# A minibinder for a Nocardia carnea elongation factor

Our target was the GreA/GreB family elongation factor from Nocardia carnea.

Target sequence: MTSSSPIWLTMHAREQLEAELAELLAAQDTADAEAADQQDLLAARHQRTTRIAHIRNLLSNAVFGEDPPDDGIAEPGMVLTIRYDGTDDTETFLLGSRDAEHSDLEVYSPDSPLGAALTGARRGEQRSYKVPNGTEIAVTLLEAVPYGRTVTAASRPAR

Starting binder: PSLREWVDIAVSTFNYSRENGDEEYAYEAINMLKRLLRVHPMSRDLIRRIIRFLKEFIRESEISEELREELEEFIEELERRLQ

The predicted pose of the binder on its target:
Amino acid sequence: MTSSSPIWLTMHAREQLEAELAELLAAQDTADAEAADQQDLLAARHQRTTRIAHIRNLLSNAVFGEDPPDDGIAEPGMVLTIRYDGTDDTETFLLGSRDAEHSDLEVYSPDSPLGAALTGARRGEQRSYKVPNGTEIAVTLLEAVPYGRTVTAASRPAR
Amino acid sequence: PSLREWVDIAVSTFNYSRENGDEEYAYEAINMLKRLLRVHPMSRDLIRRIIRFLKEFIRESEISEELREELEEFIEELERRLQ
């Protein structure tokens, strides 16, 4: 089974996709009547139709904003903090879909090399993957926190 | 890995993406370079070489519009660092 993980997106991403869909559907009703160049019309129609289909598929099949269990296991919807072993370098990112923009947080897909290596890892667990030039990269999962908790935790405690 | 080794890893990861039609590798390589920019000083010459590579990658690869936009935004960021 080459089942990819469920597509996980934020509620903000859902709102963006719904707004874009509404705009594309509205443009479909008017843009064809106003096009002055047939070549531009055909290209724009195809791109719009393809995008509409993609957005509809996401809205029907993705998981929006549901926090995974707060059990410290890396899975879609978690914000992960990792260390690159042998260094002090760390990285914090959302394990989820890149189909919507996240202004403050980098995103790795569960289908990416790093994301795939980390899926299922527990806090403290080392995972490794091989990059195309043959180097093995080892990382350690330091934290896995549901995305919804990180948004709430941005409200600061007293210092 | 050293800065040079990481840049080589990123370049090989971009090339793997092109050779295999798997854009997740290109996105991973972008994130590698963004991290390196945060944690390592890079010379202007290295930044120019990265920009040249990325422009060549866009020209020579069949990529989605989404990836093209991501790469172009990253190139603009790199160019701002040279100013």
């Amino acid at each position: 089974m080459t089942s990819s993980s469920p597509i996980w997106l934020t509620m903000h991403a859902r709102e963006q996709l719904e707004a874009e869909l509404a705009e594309l559907l509205a443009a479909q009703d008017t843009a064809d009547a106003e096009a002055a160049d047939q070549q531009d019309l055909l290209a724009a129609r195809h791109q719009r139709t393809t995008r509409i289909a993609h957005i509809r598929n996401l809205l029907s099949n993705a998981v929006f904003g549901e926090d995974p269990p707060d059990d410290g296991i890396a899975e879609p919807g978690m914000v992960l903090t990792i260390r690159y072993d042998g260094t002090d370098d760390t990285e914090t990112f959302l394990l989820g879909s890149r189909d919507a923009e996240h202004s403050d947080l980098e995103v790795y897909s569960p289908d990416s090399p790093l994301g795939a290596a980390l899926t299922g890892a527990r806090r403290g667990e080392q995972r490794s993957y091989k990059v195309p030039n043959g180097t093995e990269i080892a990382v350690t999962l330091l934290e896995a926190v549901p995305y919804g908790r990180t948004v709430t935790a941005a409200s600061r405690p007293a210092r | 890995p050293s800065l040079r080794e990481w840049v080589d890893i990123a370049v090989s990861t971009f090339n793997y993406s092109r050779e295999n039609g798997d854009e997740e590798y290109a996105y991973e390589a972008i994130n590698m370079l963004k991290r390196l920019l945060r944690v390592h000083p890079m010379s202007r010459d290295l930044i120019r070489r990265i920009i040249r590579f990325l422009k060549e990658f866009i020209r020579e690869s069949e990529i989605s519009e989404e990836l093209r936009e991501e790469l172009e935004e990253f190139i603009e960021e790199l160019e701002r660092r040279l100013q």

Every structure and outcome here is a computer prediction, and none was measured in a lab.

## Helix 2 and its neighbors

We began with Glu28Ser + Asn31Asp. The binder's Glu28 lay against the target's Tyr108, Pro113 and Leu114 and hydrogen-bonded to the Leu114 backbone. Asn31 touched the target's Tyr108 and bonded to the Val107 backbone. Compared with the starting design, our first baseline, the pair produced looser predicted binding. Both backbone bonds vanished. Serine was probably too short, while Asp31 paired with the target's Arg98 but sat near the like-charged Glu106.

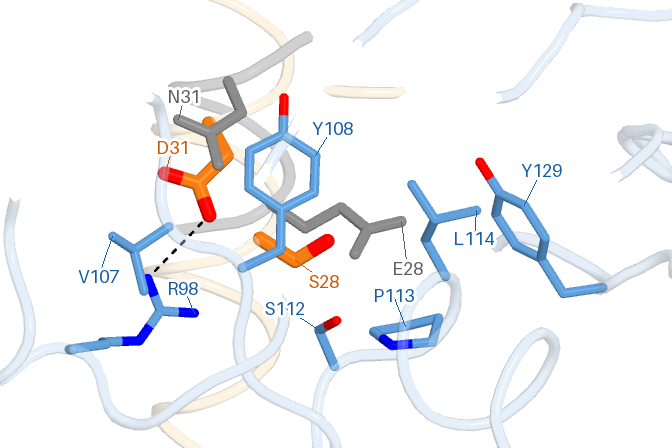
Glu28Ser + Asn31Asp near the target's Arg98, Val107, Tyr108 and Leu114, with old side chains gray, new ones orange and target residues blue. Throughout, dashed lines are the polar contacts of just the one model drawn; some don't hold up in repeat predictions, and the text doesn't count them.

Next came Pro1Met + Trp6Met + Tyr27Asp. Pro1 grazed the target's Ile137, Trp6 covered Tyr84 and Ile137, and Tyr27 leaned on Arg98. This variant's predicted affinity decreased sharply. It could not be placed reliably on the target, perhaps because two broad aromatic surfaces were removed at once.

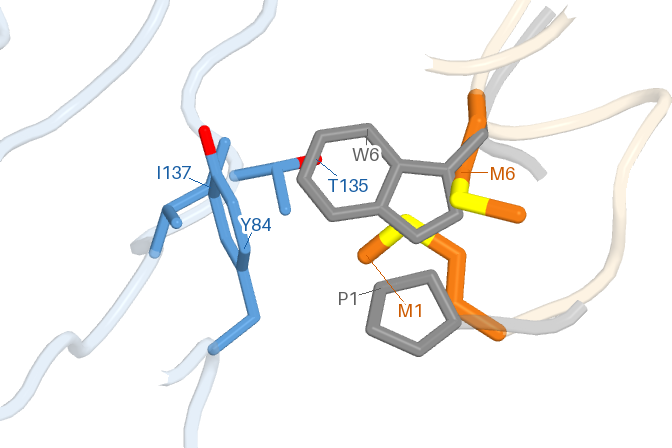
Trp6Met and Pro1Met beside the target's Tyr84, Thr135 and Ile137.

In Ser12Gln + Glu24Lys, the old serine skimmed the target's Pro132 and Asn133, while the glutamate formed a salt bridge with Arg98 and touched Asp111 and Ser112. The mutations made for a worse binder in the prediction. Gln12 settled against Asn133, and Lys24 kept only the Asp111 contact. Reversing the charge near Arg98 may have been the cost.

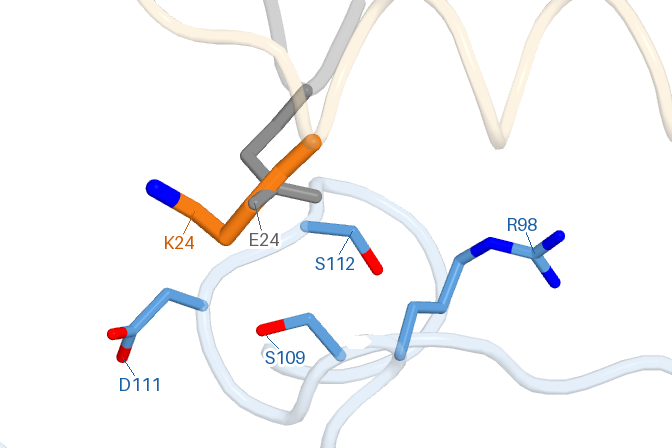
Glu24Lys among the target's Arg98, Ser109, Asp111 and Ser112.

Tyr27Leu + Glu28Val + Arg38His replaced the ring on the target's Arg98, the glutamate bonded to Leu114, and an arginine paired with Glu106. The change was predicted to hurt binding badly. No dependable complex emerged, and the blame could not be divided among the three mutations.

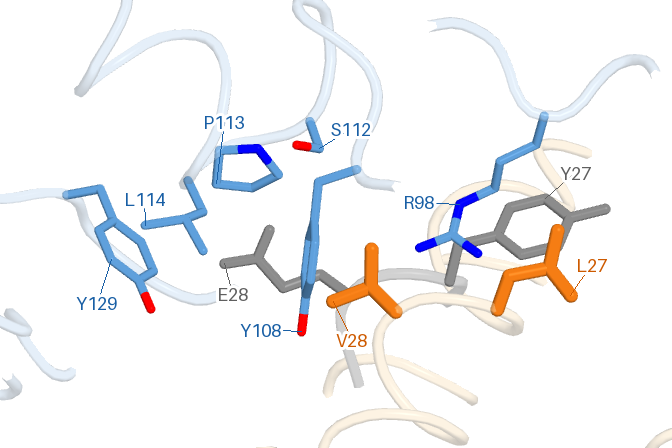
Glu28Val and Tyr27Leu near the target's Arg98, Tyr108, Pro113 and Leu114.

## Helix 4 and the edges of the interface

Pro41Asp + Glu66Met + Phe74Leu altered a loop residue and two in helix 4, none in steady contact with the target. Against the baseline, they produced tighter predicted binding, and we carried all three forward. Met66 now rested on the target's Arg98 and Asp99, while the other two stayed out of contact. The binder's Lys34 gained a salt bridge with the target's Glu106, and its Glu24 lost the one with Arg98. Methionine's flexible, uncharged chain plausibly suited that charged loop, though it was never tried alone.

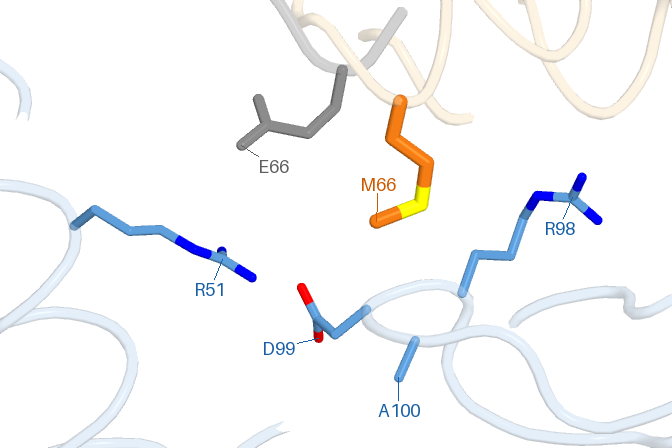
Glu66Met with the target's Arg51, Arg98, Asp99 and Ala100.

Trp6Lys + Glu70Asp exchanged the ring over the target's Tyr84 and Ile137 and shortened a glutamate that paired with Arg98 in the new baseline. The variant's computed affinity decreased. Lys6 found a salt bridge with the target's Asp89, but Asp70 lost its partner and the binder's Ile9 left the target's Thr135. The new charge pair apparently could not cover the losses.

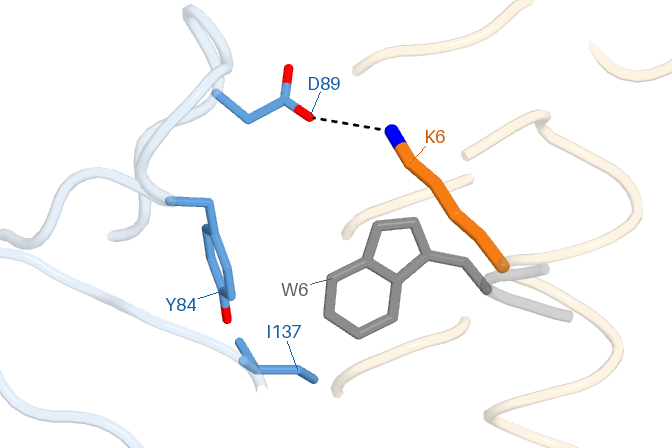
Trp6Lys beside the target's Tyr84, Asp89 and Ile137.

## Helix 2 and the target's acidic patch

Glu28Lys + Arg35Glu reversed two charges. Glu28 bonded to the target's Leu114 backbone, while Arg35 lay on Tyr84 and formed salt bridges with Asp89 and Glu91. This made for a much worse predicted binder, with no trustworthy placement. Lysine cannot accept a hydrogen bond as glutamate does, and Glu35 would face two acids, so either could have been responsible.

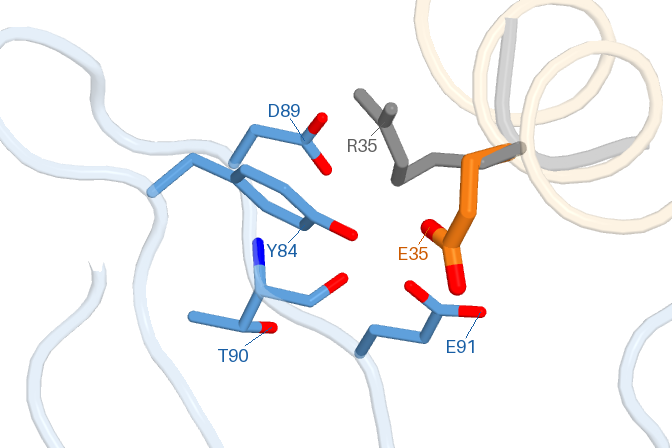
Arg35Glu, laid onto the earlier design's pose, by the target's Tyr84, Asp89 and Glu91.

Tyr27Gln + Arg35Ala removed the ring against the target's Arg98 and trimmed the arginine serving Asp89 and Glu91. The change hurt modelled binding severely, leaving the complex uncertain. Alanine offers neither charge nor reach, which suggested that merely avoiding repulsion was insufficient, although the lost ring may also have mattered.

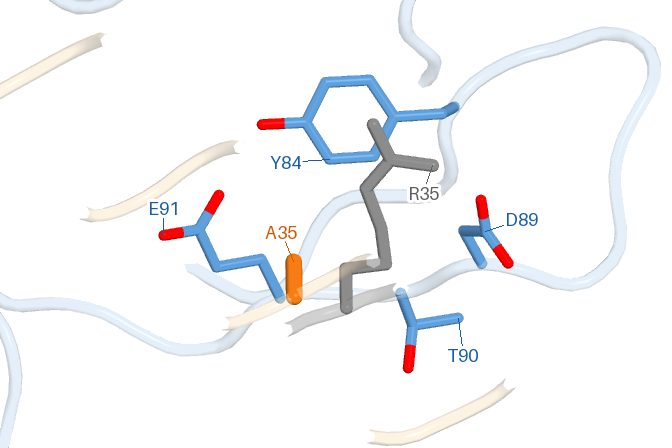
Arg35Ala facing the target's Tyr84, Asp89 and Glu91.

We moved to Lys34Glu + Arg38Pro. Lys34 paired with the target's Glu106, and Arg38 only brushed Glu91. Relative to the baseline, these produced far looser predicted binding. Glu34 now sat near the like-charged Glu106, and Pro38 made no lasting contact. Repulsion was one likely cause, and proline may also have strained the helix.

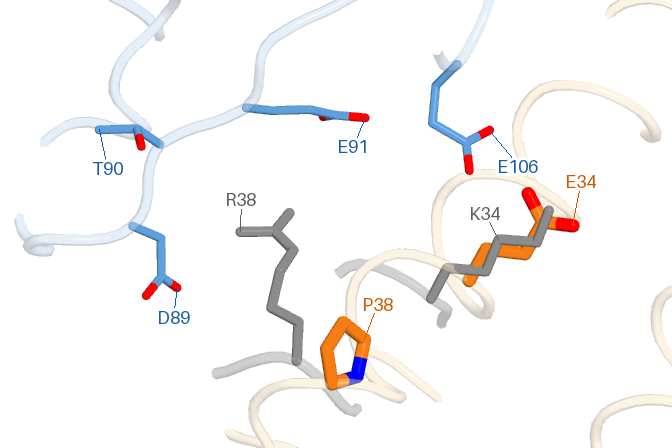
Lys34Glu + Arg38Pro opposite the target's Asp89, Glu91 and Glu106.

Tyr25Phe + Lys34Glu + Arg35Gln took the hydroxyl from a ring touching the target's Pro113 and Pro132, and replaced the partners of Glu106, Asp89 and Glu91. Expected affinity fell steeply. No reliable arrangement was found, and losing two positive charges opposite those acids seemed the likeliest explanation.

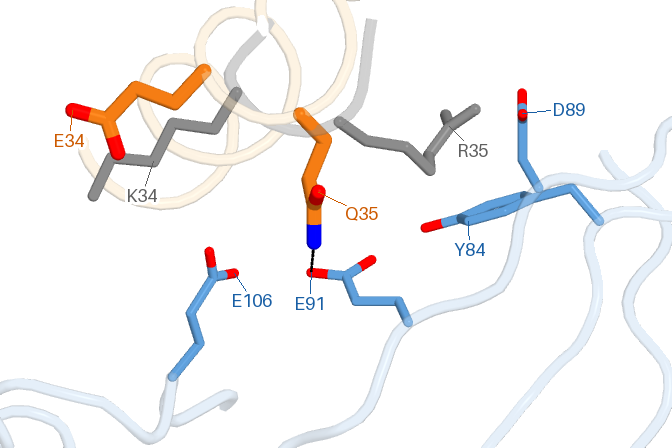
Arg35Gln and Lys34Glu near the target's Tyr84, Asp89, Glu91 and Glu106.

## Around the target's prolines

Glu28Lys + Glu70Val replaced two glutamates, one bonded to the target's Leu114 backbone and one paired with Arg98. The prediction was a far worse binder, whose position remained unresolved. Lys28 had now appeared in two such candidates, hinting that positive charge fitted poorly there, though it had company both times.

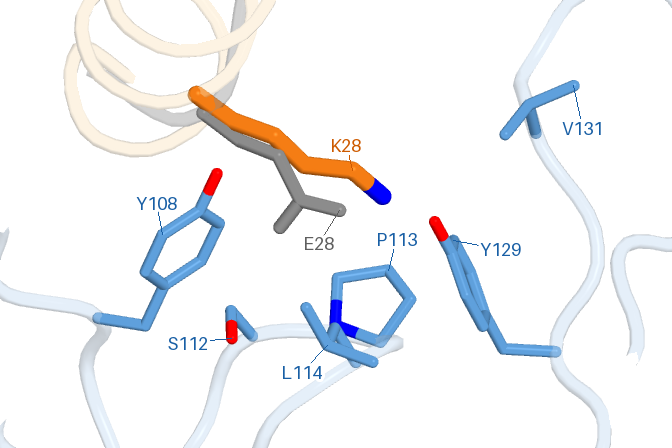
Glu28Lys among the target's Tyr108, Pro113, Leu114 and Tyr129.

In Pro1Val + Tyr25Gln + Met32Ala, the old proline touched the target's Ile137, the tyrosine spanned Pro113 and Pro132, and the methionine grazed Tyr108 and Val131. The change was computed to hurt binding greatly. Gln25 kept only Pro113, and the other two lost contact. Aromatic rings stack well against proline, so glutamine was probably a poor substitute.

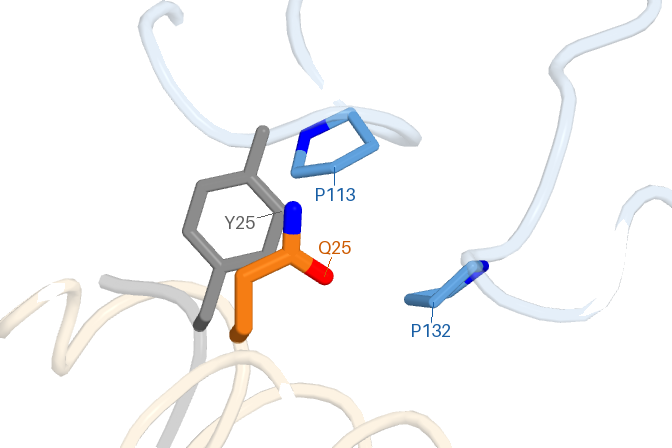
Tyr25Gln with the target's Pro113 and Pro132.

Then came Tyr16Met + Glu24Lys. Tyr16 rested on the target's Pro132, while Glu24 in this baseline only skimmed Arg98, Ser109 and Ser112. The pair produced much looser modelled binding than the baseline. Met16 still touched Pro132 and Lys24 met Asp111, but the binder's Tyr25 slipped off Pro132. Weaker aromatic cover of that proline may have contributed.

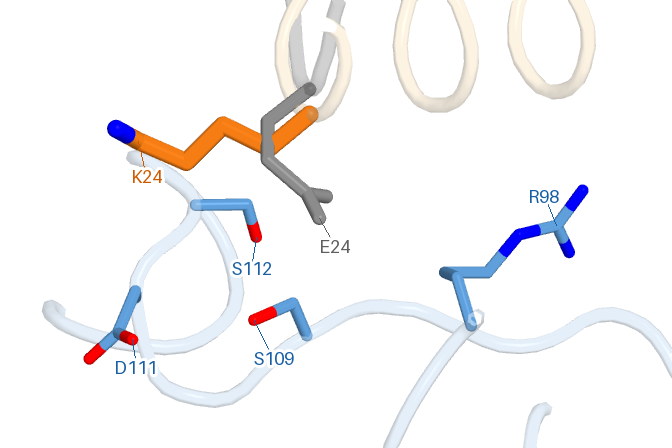
Glu24Lys beside the target's Arg98, Ser109, Asp111 and Ser112.

Ile9Val + Tyr25Trp + Met32Trp shortened a residue touching the target's Val131 and Thr135, and enlarged both the ring across the prolines and the methionine near Val131. Predicted affinity decreased. Trp25 added the target's Tyr129 and Val131 to its partners, and Trp32 reached Val131, while Val9 lost Thr135. Those mostly richer contacts did not readily explain the result.

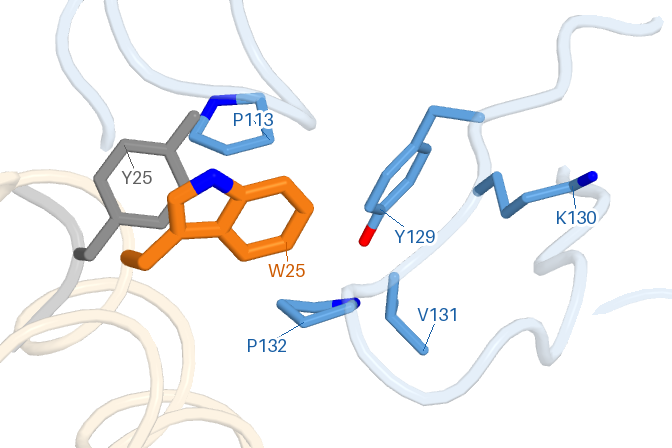
Tyr25Trp against the target's Pro113, Tyr129, Val131 and Pro132.

## Along the face of helix 2

Arg35Glu + Val39Asn changed the arginine bridging the target's Asp89 and Glu91, plus a valine at the fringe of Asp89. They made for a much worse binder in the model. Glu35 sat close to the like-charged Glu91, and Asn39 made no steady contact. With its neighbor so lightly involved, this was our clearest hint that position 35 needed positive charge.

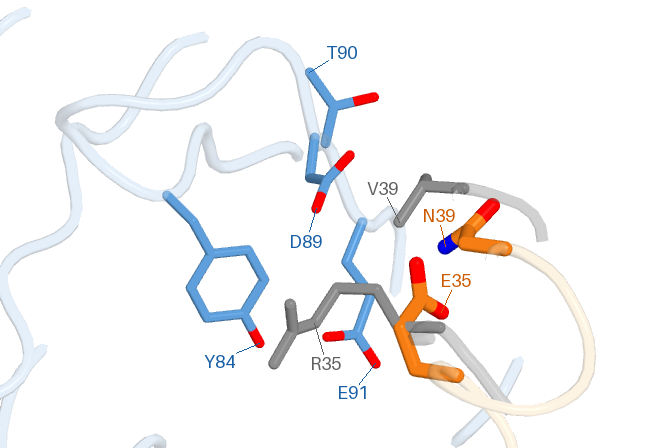
Arg35Glu + Val39Asn near the target's Tyr84, Asp89 and Glu91.

Pro1Ile + Asn31Asp altered the proline on the target's Ile137 and the asparagine bonded to the Val107 backbone. The change was predicted to hurt binding heavily, and no credible complex formed. As in the first candidate, aspartate may have suffered from lacking asparagine's hydrogen-bond donor and bringing negative charge near the target's Glu106.

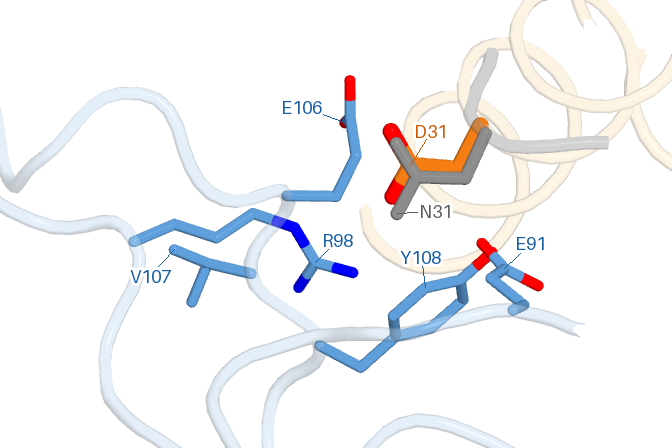
Asn31Asp among the target's Arg98, Glu106, Val107 and Tyr108.

Tyr27Phe + Glu28Met revisited the ring on the target's Arg98 and the glutamate that touched Tyr108 and Pro113 and bonded to Leu114. Compared with the baseline, they produced tighter predicted binding, and the candidate became the new baseline. Phe27 still lay against Arg98, and Met28 retained Tyr108 and Pro113 without the hydrogen bond. The contacts did not explain the gain, but suggested that a long, uncharged side chain could serve at position 28.

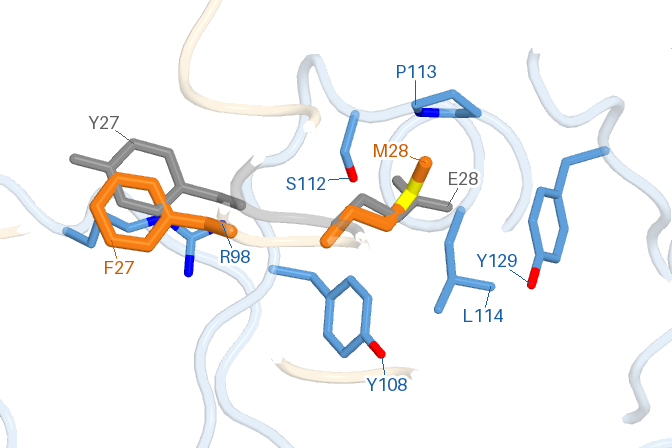
Glu28Met + Tyr27Phe by the target's Arg98, Tyr108, Pro113 and Leu114.

Thr13Met + Met28Glu lengthened a residue touching the target's Pro132 and returned the methionine on Tyr108 and Pro113 to glutamate. Computed affinity increased, and we kept both mutations. Met13 reached the target's Val131 as well as Pro132. Glu28 recovered its Leu114 backbone bond and added a hydrogen bond to Tyr129, while the binder's Ser12 settled on the target's Pro132 and Asn133. Wider nonpolar contact and the hydrogen bonds could each have helped.

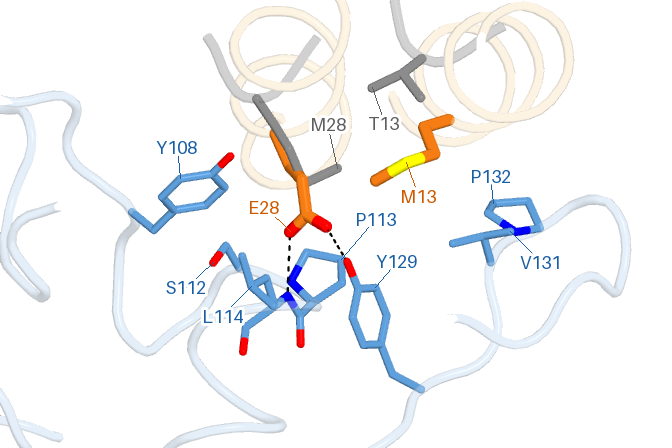
Met28Glu + Thr13Met near the target's Leu114, Tyr129, Val131 and Pro132.

## What this target wants

That candidate was the best overall, with a confidently modelled interface and far better predicted binding than the start. It carried Thr13Met + Tyr27Phe + Pro41Asp + Glu66Met + Phe74Leu.

Final binder: PSLREWVDIAVSMFNYSRENGDEEYAFEAINMLKRLLRVHDMSRDLIRRIIRFLKEFIRESEISEMLREELEELIEELERRLQ

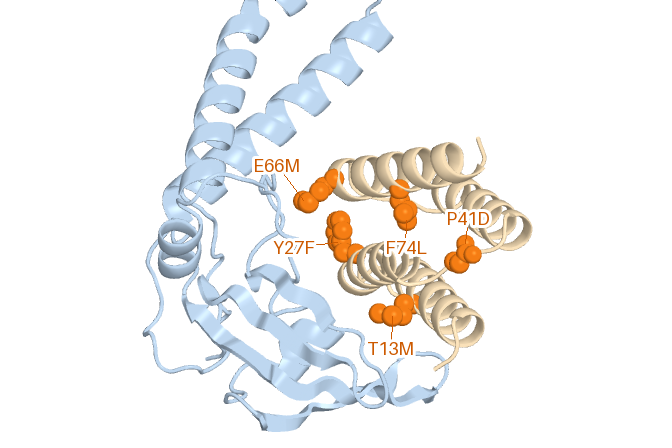
The whole final complex, with the target pale blue, the binder pale orange and side chains that differ from the start as orange spheres.

Because mutations always came in groups, the lessons for single positions remain inferences. The predictions favor nonpolar cover on the target's strands and prolines: the binder's Trp6 on Tyr84 and Ile137, Ile9 and Met13 around Val131, and Tyr16 and Tyr25 on Pro132, with Tyr25 also covering Pro113.

In the center, they favor an aromatic ring at binder position 27 against the target's Arg98, with Met66 alongside and acids retained at 24 and 70. Position 28 suited a long side chain, either methionine or a glutamate able to bond to the target's Leu114 backbone and Tyr129. Position 31 suited a neutral amide for the Val107 backbone. Further along, the binder's Lys34 and Arg35 supplied positive charge for the target's Glu106, Asp89 and Glu91.

The predictions argue against acids at binder positions 31, 34 and 35, lysine at 24 or 28, short side chains at 28, and giving up the aromatic rings. They also caution against adding bulk for its own sake, since the paired tryptophans at 25 and 32 touched more of the target in a candidate that was still predicted to bind less well.